Minibinder variants against Helicobacter hepaticus aspartate/glutamate leucyltransferase

The target was the aspartate/glutamate leucyltransferase of Helicobacter hepaticus, and the binder was a 63-residue minibinder.

Target sequence: MRLVEFYSEKKVCSYIDSKQSIFRYFHIQNVTPSFYYGLLERGWRRFGNYFFTPMCEGCTDCISIRTLIDDFTFSRNHKRLLKKAQNIDIYIQKPTITQAHIELYNRYHRVMRDKKGWEYTPTTPESYMDMFVEGHQDFGYEILYFIDSQLVGVGLVDALFDSITAVYFYYDHTFAHHSLGTLNILKQIQIGKENGLKYFYPGYWIKDHYCMGYKQRFTPFEVLKNIPDVFEAPIWEMYNG

Starting binder: MEIVRVPAEKDENGKYYVEYEQEIGDKDYIVRVYFNKDGSIQRIERYALDGDEPLYSFQFNFQ

Backbone model:
């Protein structure tokens, strides 16, 4: 197994103006599920064959969390969302590629360019296949969301031993009244519960942050203590407020 | 297990990137990675070893 290690440019944090942000990356071709699971427990996340973790200097606000699936409780808001979503057809399968995937992916990113100033480069079938489909068969799945036979959302997830983790989600913004982002999280927790999984990893969390704080609404959850070194056992603690 | 550490570079416009060799099938390529302000990968470009035009690219943002 060959690891290519590199770092993002050190910059002012996009979430906390007074802080510096830098990410550590591994490019890992043909990662084993066991190695990936060890990274996940230590606060790493996956995008294609890239694995990354924050290494912010003097900043501990970007926190890895994991939801305790066995103890998860649906809030009143979650229940309302699920009732409203009764007309959404949901399928779970190994990652695939269709013209609808590419069109939705590109449409999502154009909207996010307009809303959040994201850079935009159209994705081709070859690049989508390379990043989301090829080489992920041991752990990768996609959740497809359809309304009236139209693909309106794709949730990319990994299942690893006792855990399920969010990888990426893209959706049709004209259906924003369904709160598809929250629905996708709830579905991943439900899938985990139906399959006897212990942990759901939604990603990094910044307490009470306007865009990175929403993950705190899926309780109970644990927080990763500090940023463990590769040889360090991870320590997870219950979050009590 | 082999760990290869690669240094950062600046392109012709002064933009930060990293670059490494990757074998895909039986061919070797140069992969170049650019970053967004938040440290997520902005795009990935793949080049033939002797080429100066990208063969493909992809984008991603943190969620």
């Amino acid at each position: 197994m060959r690891l290519v290690e590199f770092y993002s440019e050190k910059k002012v944090c996009s979430y906390i103006d007074s802080k510096q942000s830098i990410f550590r990356y591994f490019h890992i071709q043909n990662v084993t599920p066991s190695f990936y699971y060890g990274l996940l427990e230590r606060g790493w996340r996956r995008f294609g064959n890239y694995f990354f973790t924050p290494m912010c200097e003097g900043c501990t606000d970007c926190i890895s969390i994991r939801t305790l699936i066995d103890d998860f409780t649906f809030s009143r808001n979650h229940k309302r969302l699920l009732k409203k979503a009764q007309n959404i057809d949901i399928y779970i399968q190994k990652p695939t590629i269709t013209q609808a995937h590419i069109e939705l992916y590109n449409r999502y990113h154009r909207v996010m360019r307009d809303k959040k100033g994201w850079e935009y480069t159209p994705t081709t079938p070859e690049s989508y296949m390379d990043m989301f489909v090829e080489g992920h068969q041991d752990f990768g799945y996609e959740i497809l969301y359809f309304i009236d036979s139209q693909l309106v959302g794709v949730g990319l997830v990994d299942a690893l031993f006792d855990s399920i983790t969010a990888v990426y989600f893209y959706y049709d913004h004209t259906f924003a009244h369904h709160s598809l982002g929250t629905l996708n999280i709830l579905k991943q927790i439900q899938i985990g519960k139906e399959n006897g999984l212990k942990y759901f990893y939604p990603g990094y969390w910044i307490k009470d942050h306007y865009c990175m704080g929403y993950k705190q609404r899926f309780t109970p959850f644990e927080v990763l203590k500090n940023i463990p070194d590769v040889f360090e056992a991870p320590i997870w603690e219950m979050y009590n407020g | 297990m082999e760990i290869v550490r690669v240094p950062a570079e600046k392109d012709e416009n002064g933009k930060y990137y990293v670059e490494y060799e990757q074998e895909i099938g039986d061919k070797d390529y140069i992969v170049r990675v650019y970053f967004n302000k938040d440290g997520s990968i902005q795009r990935i470009e793949r080049y033939a070893l002797d080429g100066d035009e990208p063969l493909y690219s992809f984008q991603f943002n943190f969620q």

The target's site comprised an exposed strand around L3 and E5, an aromatic face including F6, Y25, F47 and Y50, and an acidic stretch from E119 to E134. All structures and binding effects were computed from modelled interfaces, and none was measured. Each variant changed binder residues in the parent, the best design up to that point.

1. Q59Y, N61L and F62I left the binder about as sticky toward the target in the prediction. Y59 kept contact with target T121 but lost the glutamine's hydrogen bonds, while L61 still rested against target W118. I62 exchanged target F23 for Y25. The parent was kept.

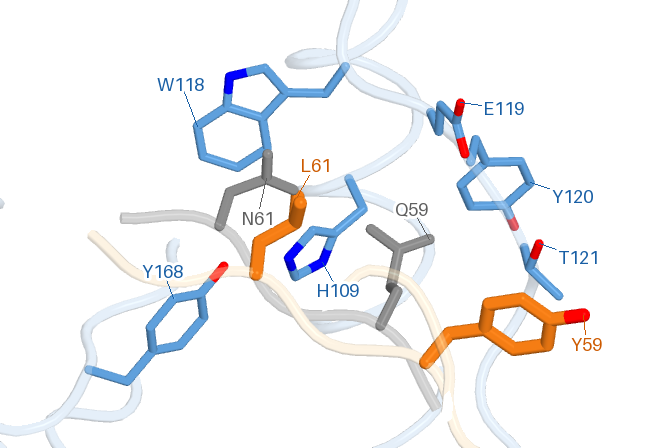
Q59Y and N61L near target W118 and T121, with old side chains gray, new ones orange and target residues blue. Dashes in these pictures mark polar contacts in a single prediction; some don't hold up in repeat predictions, and the text doesn't count them.

2. What E21W, G39L and Q63I did was reduce predicted binding. W21 lay against target R2, and L39 reached a patch spanning target S8 and F23. However, I63 lost hydrogen bonds to target Y108 and the F169 backbone, and binder Y16 lost its hydrogen bonds too. These losses may have outweighed the added packing.

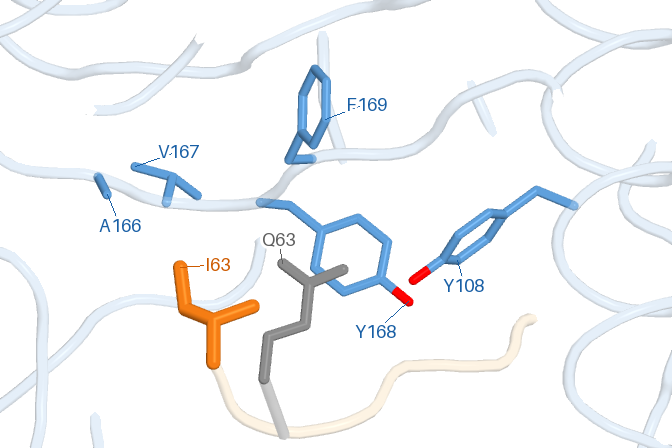
Q63I near target Y108, Y168 and F169.

3. With V6P, Q22I and F58H introduced, predicted affinity rose. H58 stayed against target M131 and F132 and hydrogen-bonded to S127, so a polar ring may suit this partly polar surface. P6, lacking an amide hydrogen, lost the backbone bond to target E5, and I22 lost the bond to target Q29. No change was isolated, and all three entered the new parent.

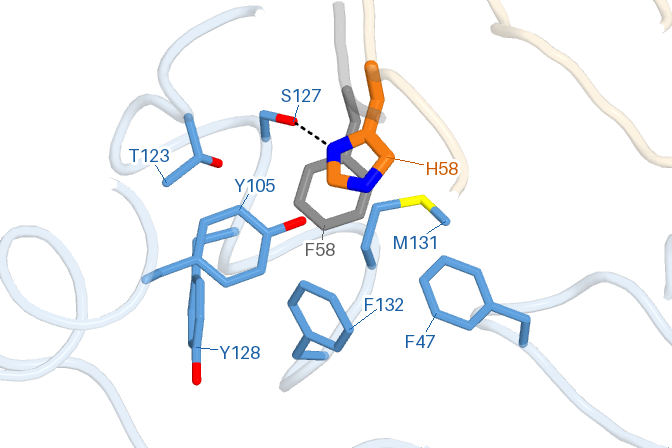
F58H near target S127, M131 and F132.

4. Against the target, the Q42Y and N61L variant was predicted to perform worse than the parent. Y42 replaced a hydrogen bond to target E119 with packing, plausibly a poor trade beside a carboxylate. L61 touched target W118 just as asparagine had.

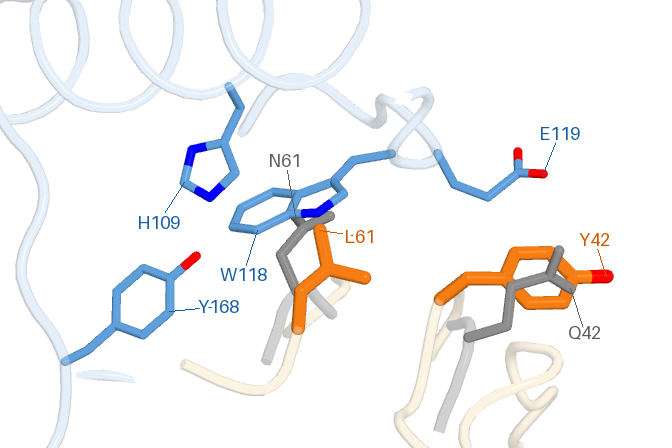
N61L and Q42Y near target W118 and E119.

5. The computed affinity of the P6K, D38T and Y56K variant came out behind the parent's. K6 restored the backbone bond to target E5, and K56 formed salt bridges with target E126 and D130. These gains perhaps failed to repay the tyrosine's packing against target S127 and D130, or position 38's hydrogen bonds to target S14 and S21.

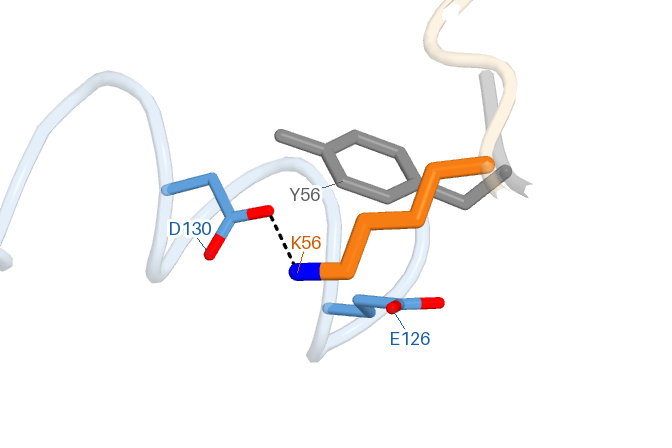
Y56K near target E126 and D130, with the old binder laid onto the new pose.

6. In models of the complex, the E21D and I41M variant bound about as favorably as the parent. D21 added a salt bridge to target R2, while M41 reproduced the isoleucine's contacts with target Y25 and Y50. Either hydrophobic side chain seemed acceptable there. Neither change was kept.

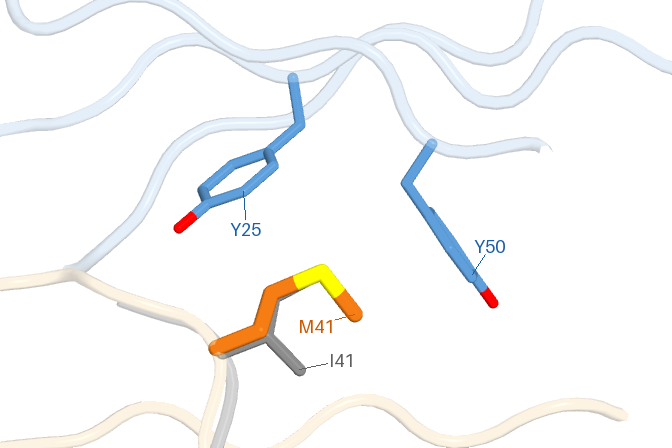
I41M near target Y25 and Y50.

7. Y16N, S40V and R46H rendered the modelled binder less sticky. N16 gave up a hydrogen bond to the target Y7 backbone and most packing along S8 and E9, and H46 lost the salt bridge to target D130. The shorter side chains apparently lacked reach, although V40 gained packing with target F23.

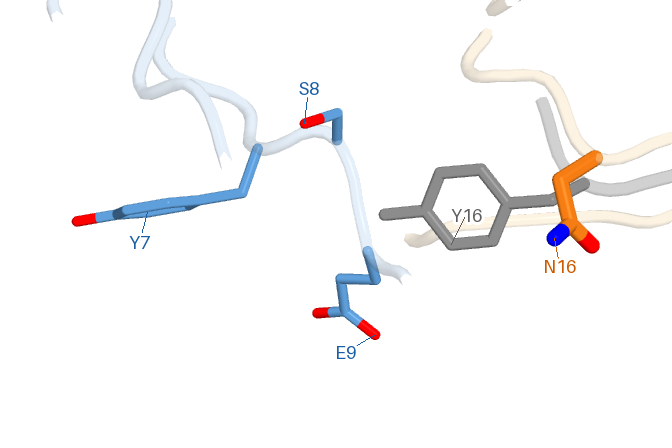
Y16N near target Y7, S8 and E9.

8. The net effect of E21W, S40M and Q42N was to leave predicted binding about where it was. W21 added packing with target R2, M40 settled against target F23 and F52, and N42 preserved the hydrogen bond to target E119. Binder Y56 lost some packing, and the parent stayed.

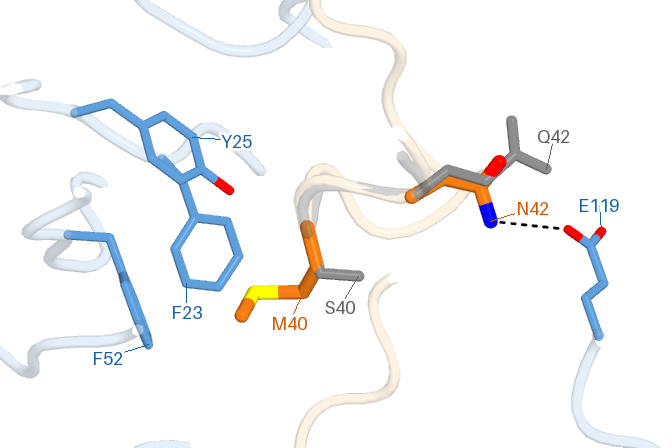
S40M and Q42N near target F23, F52 and E119.

9. With Y16R, Q42S and N61H in place, predicted affinity probably fell. R16 held the bond to the target Y7 backbone but lost contact with S8, and S42 seemed too short to hydrogen-bond with target E119. H61 gained a bond to that glutamate's backbone.

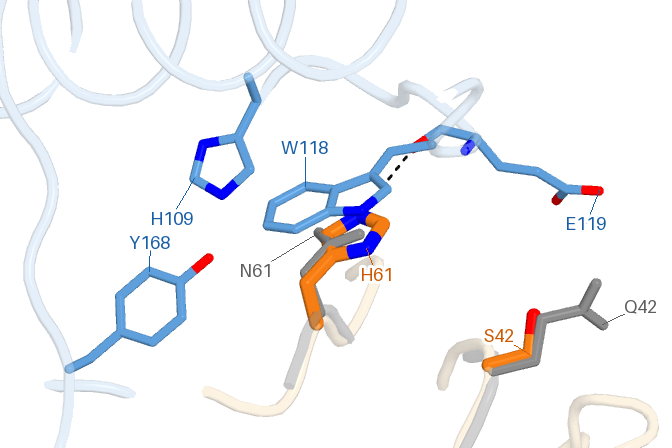
N61H and Q42S near target W118 and E119.

10. The Y20F and N61H variant performed slightly better than the parent in the prediction. Without the hydroxyl, F20 lost its hydrogen bond to target Y50, but it added target F6 to its contacts with V4 and H27. H61 stayed against target W118 and again bonded to the E119 backbone. Either could have helped, and both were carried forward.

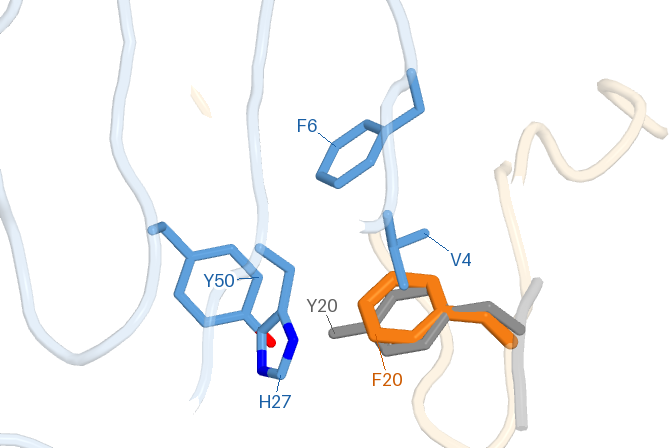
Y20F near target V4, F6, H27 and Y50.

11. Set against the parent, the I3V, A8V and N13D variant came out behind in computed affinity. V3 and V8 gained packing with target L3 and V12, respectively, while position 13 still had no lasting contact. Lost hydrogen bonds from binder E2 and Y16 to the target backbone may have mattered more.

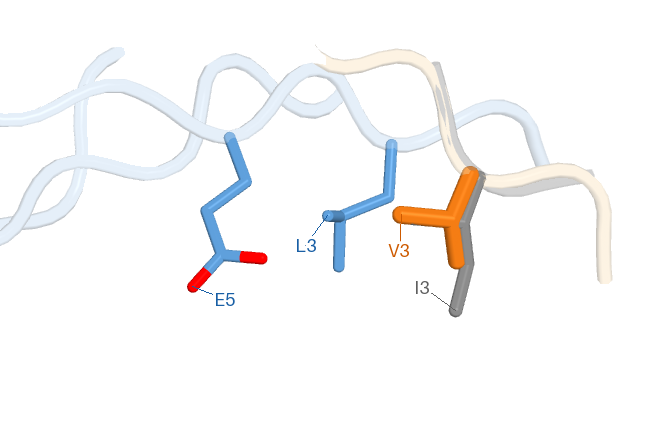
I3V near target L3 and E5.

12. In the modelled complex, the V4N, F35S and D38L variant bound far less favorably than the parent. N4 preserved backbone pairing with target L3 and E5, and L38 kept its backbone bond to target S21. S35 gave up the phenylalanine's packing against target F6, S8 and Y25. Removing that ring was the likeliest cause, though it was not tested alone.

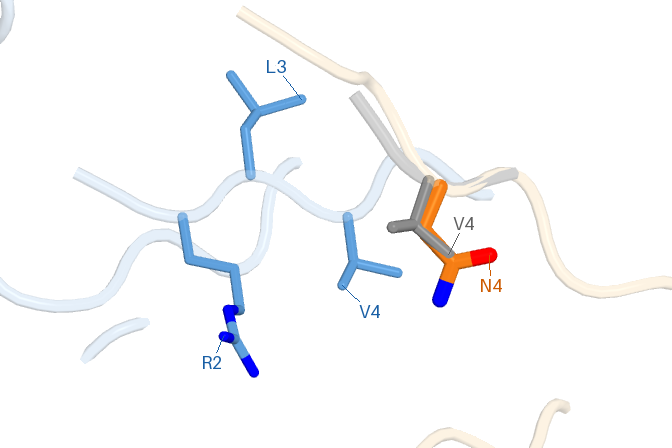
V4N near target R2, L3 and V4.

13. G39L, Q59Y and F60I were predicted to make the binder slightly less sticky. L39 again added packing around target F23, but Y59 lost the hydrogen bond to target T121. I60 touched target F47 without reaching Y50 or M131, suggesting that phenylalanine spanned this hydrophobic patch better.

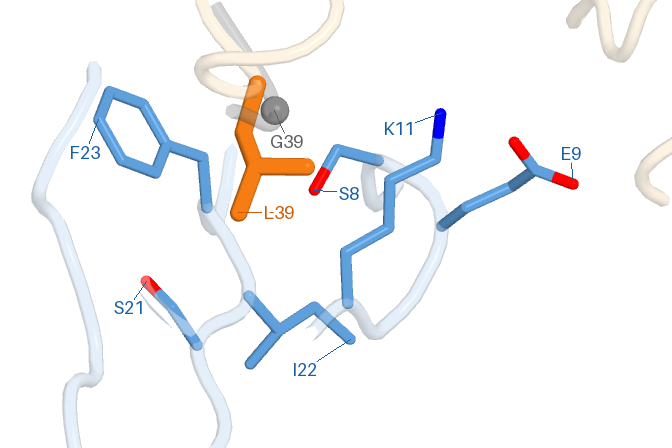
G39L near target S8, K11, S21 and F23.

14. What E2Y and R5N probably did was weaken predicted binding. Y2 kept the glutamate's backbone pairing with target M1 and L3, but removed a negative charge beside target R2. N5 reduced the salt bridge with target E5 to a hydrogen bond. Poorer charge matching was a possible explanation.

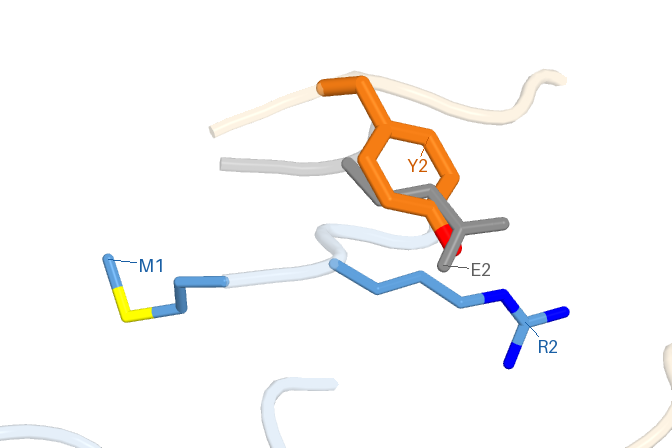
E2Y near target M1 and R2.

15. Once R46Y and H61Y were introduced, computed affinity fell. Y61 extended its packing from target W118 to H109 and Y168, whereas Y46 offered target D130 a hydrogen bond in place of a salt bridge. As in variant 7, losing the arginine's charge may have been costly.

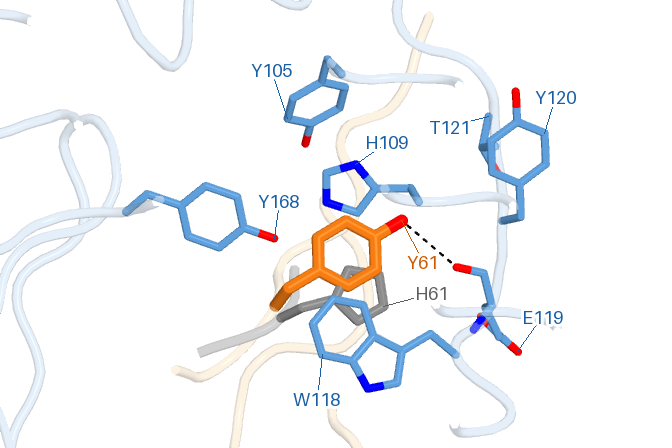
H61Y near target H109, W118 and Y168.

16. The D38H and Q63I variant was predicted to do worse than the parent. H38 added a bond to the target V12 backbone and contact with S14. I63 lay against target F52, giving up packing with Y168 and hydrogen bonds to Y108 and F169. Together with variant 2, this suggested a preference for a polar last residue.

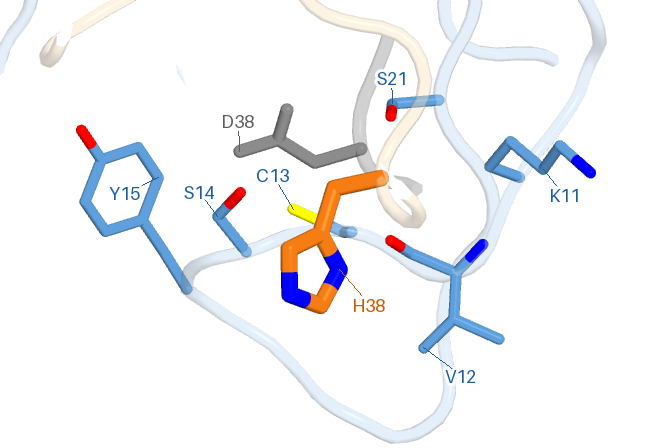
D38H near target V12, S14 and S21.

17. The predicted affinity of the G39M and Q59R variant trailed the parent's. M39 added packing around target F23, and R59 gained a salt bridge to target E119 while keeping the bond to T121. Binder D38 lost its backbone bond to target S21, but the contacts did not clearly explain the decline.

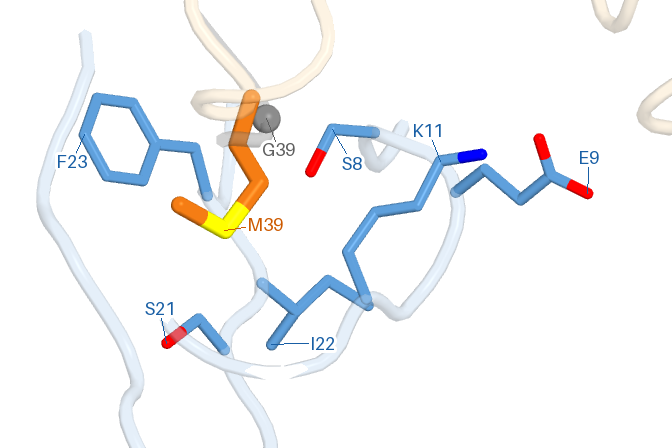
G39M near target S8, S21, I22 and F23.

18. In models of the complex, the I24Q, G25R and K37E variant bound more favorably than the parent. All three positions had made little or no contact. Now Q24 hydrogen-bonded to target D130 and E134, R25 formed salt bridges with both, and E37 paired with target K11. Complementary charge at the interface's edge plausibly helped, and the changes were kept together.

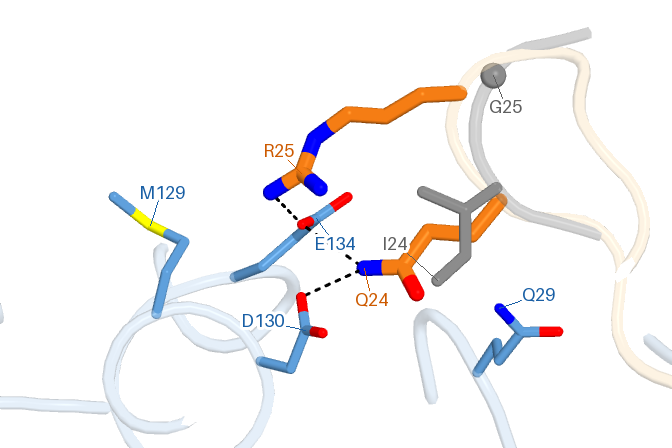
I24Q and G25R near target D130 and E134.

Variant 18 was the best overall, with predicted binding far better than the starting binder's. It carried V6P, Y20F, Q22I, I24Q, G25R, K37E, F58H and N61H.

Final binder: MEIVRPPAEKDENGKYYVEFEIEQRDKDYIVRVYFNEDGSIQRIERYALDGDEPLYSHQFHFQ

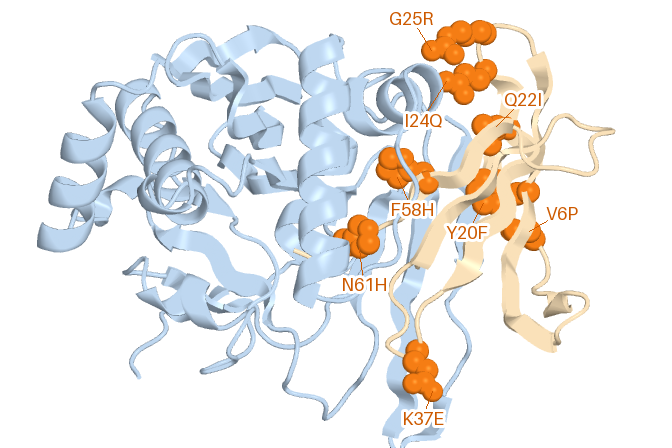
The final complex, with the target pale blue, the binder pale orange and side chains that differ from the start as orange spheres.

Because changes came in groups, preferences at single positions remained inferences. The predictions favored a binder that paired its backbone at positions 2 and 4 with the target's exposed strand. They also favored covering the aromatic face with rings at binder positions 20, 35 and 60, supported by isoleucine or methionine at 41.

Around that core, they favored matched charges: binder R5 facing target E5, binder R25 and R46 facing the acidic patch around target D130, and binder E37 facing target K11. Hydrogen bonds came from amides at binder positions 24, 59 and 63 and polar rings at 16, 56 and 58, while H61 lay against target W118. The predictions argued against shrinking binder F35, replacing Y16, D38 or R46, enlarging G39, or putting isoleucine at 63. Added packing generally brought no predicted gain when existing hydrogen bonds or salt bridges were lost with it.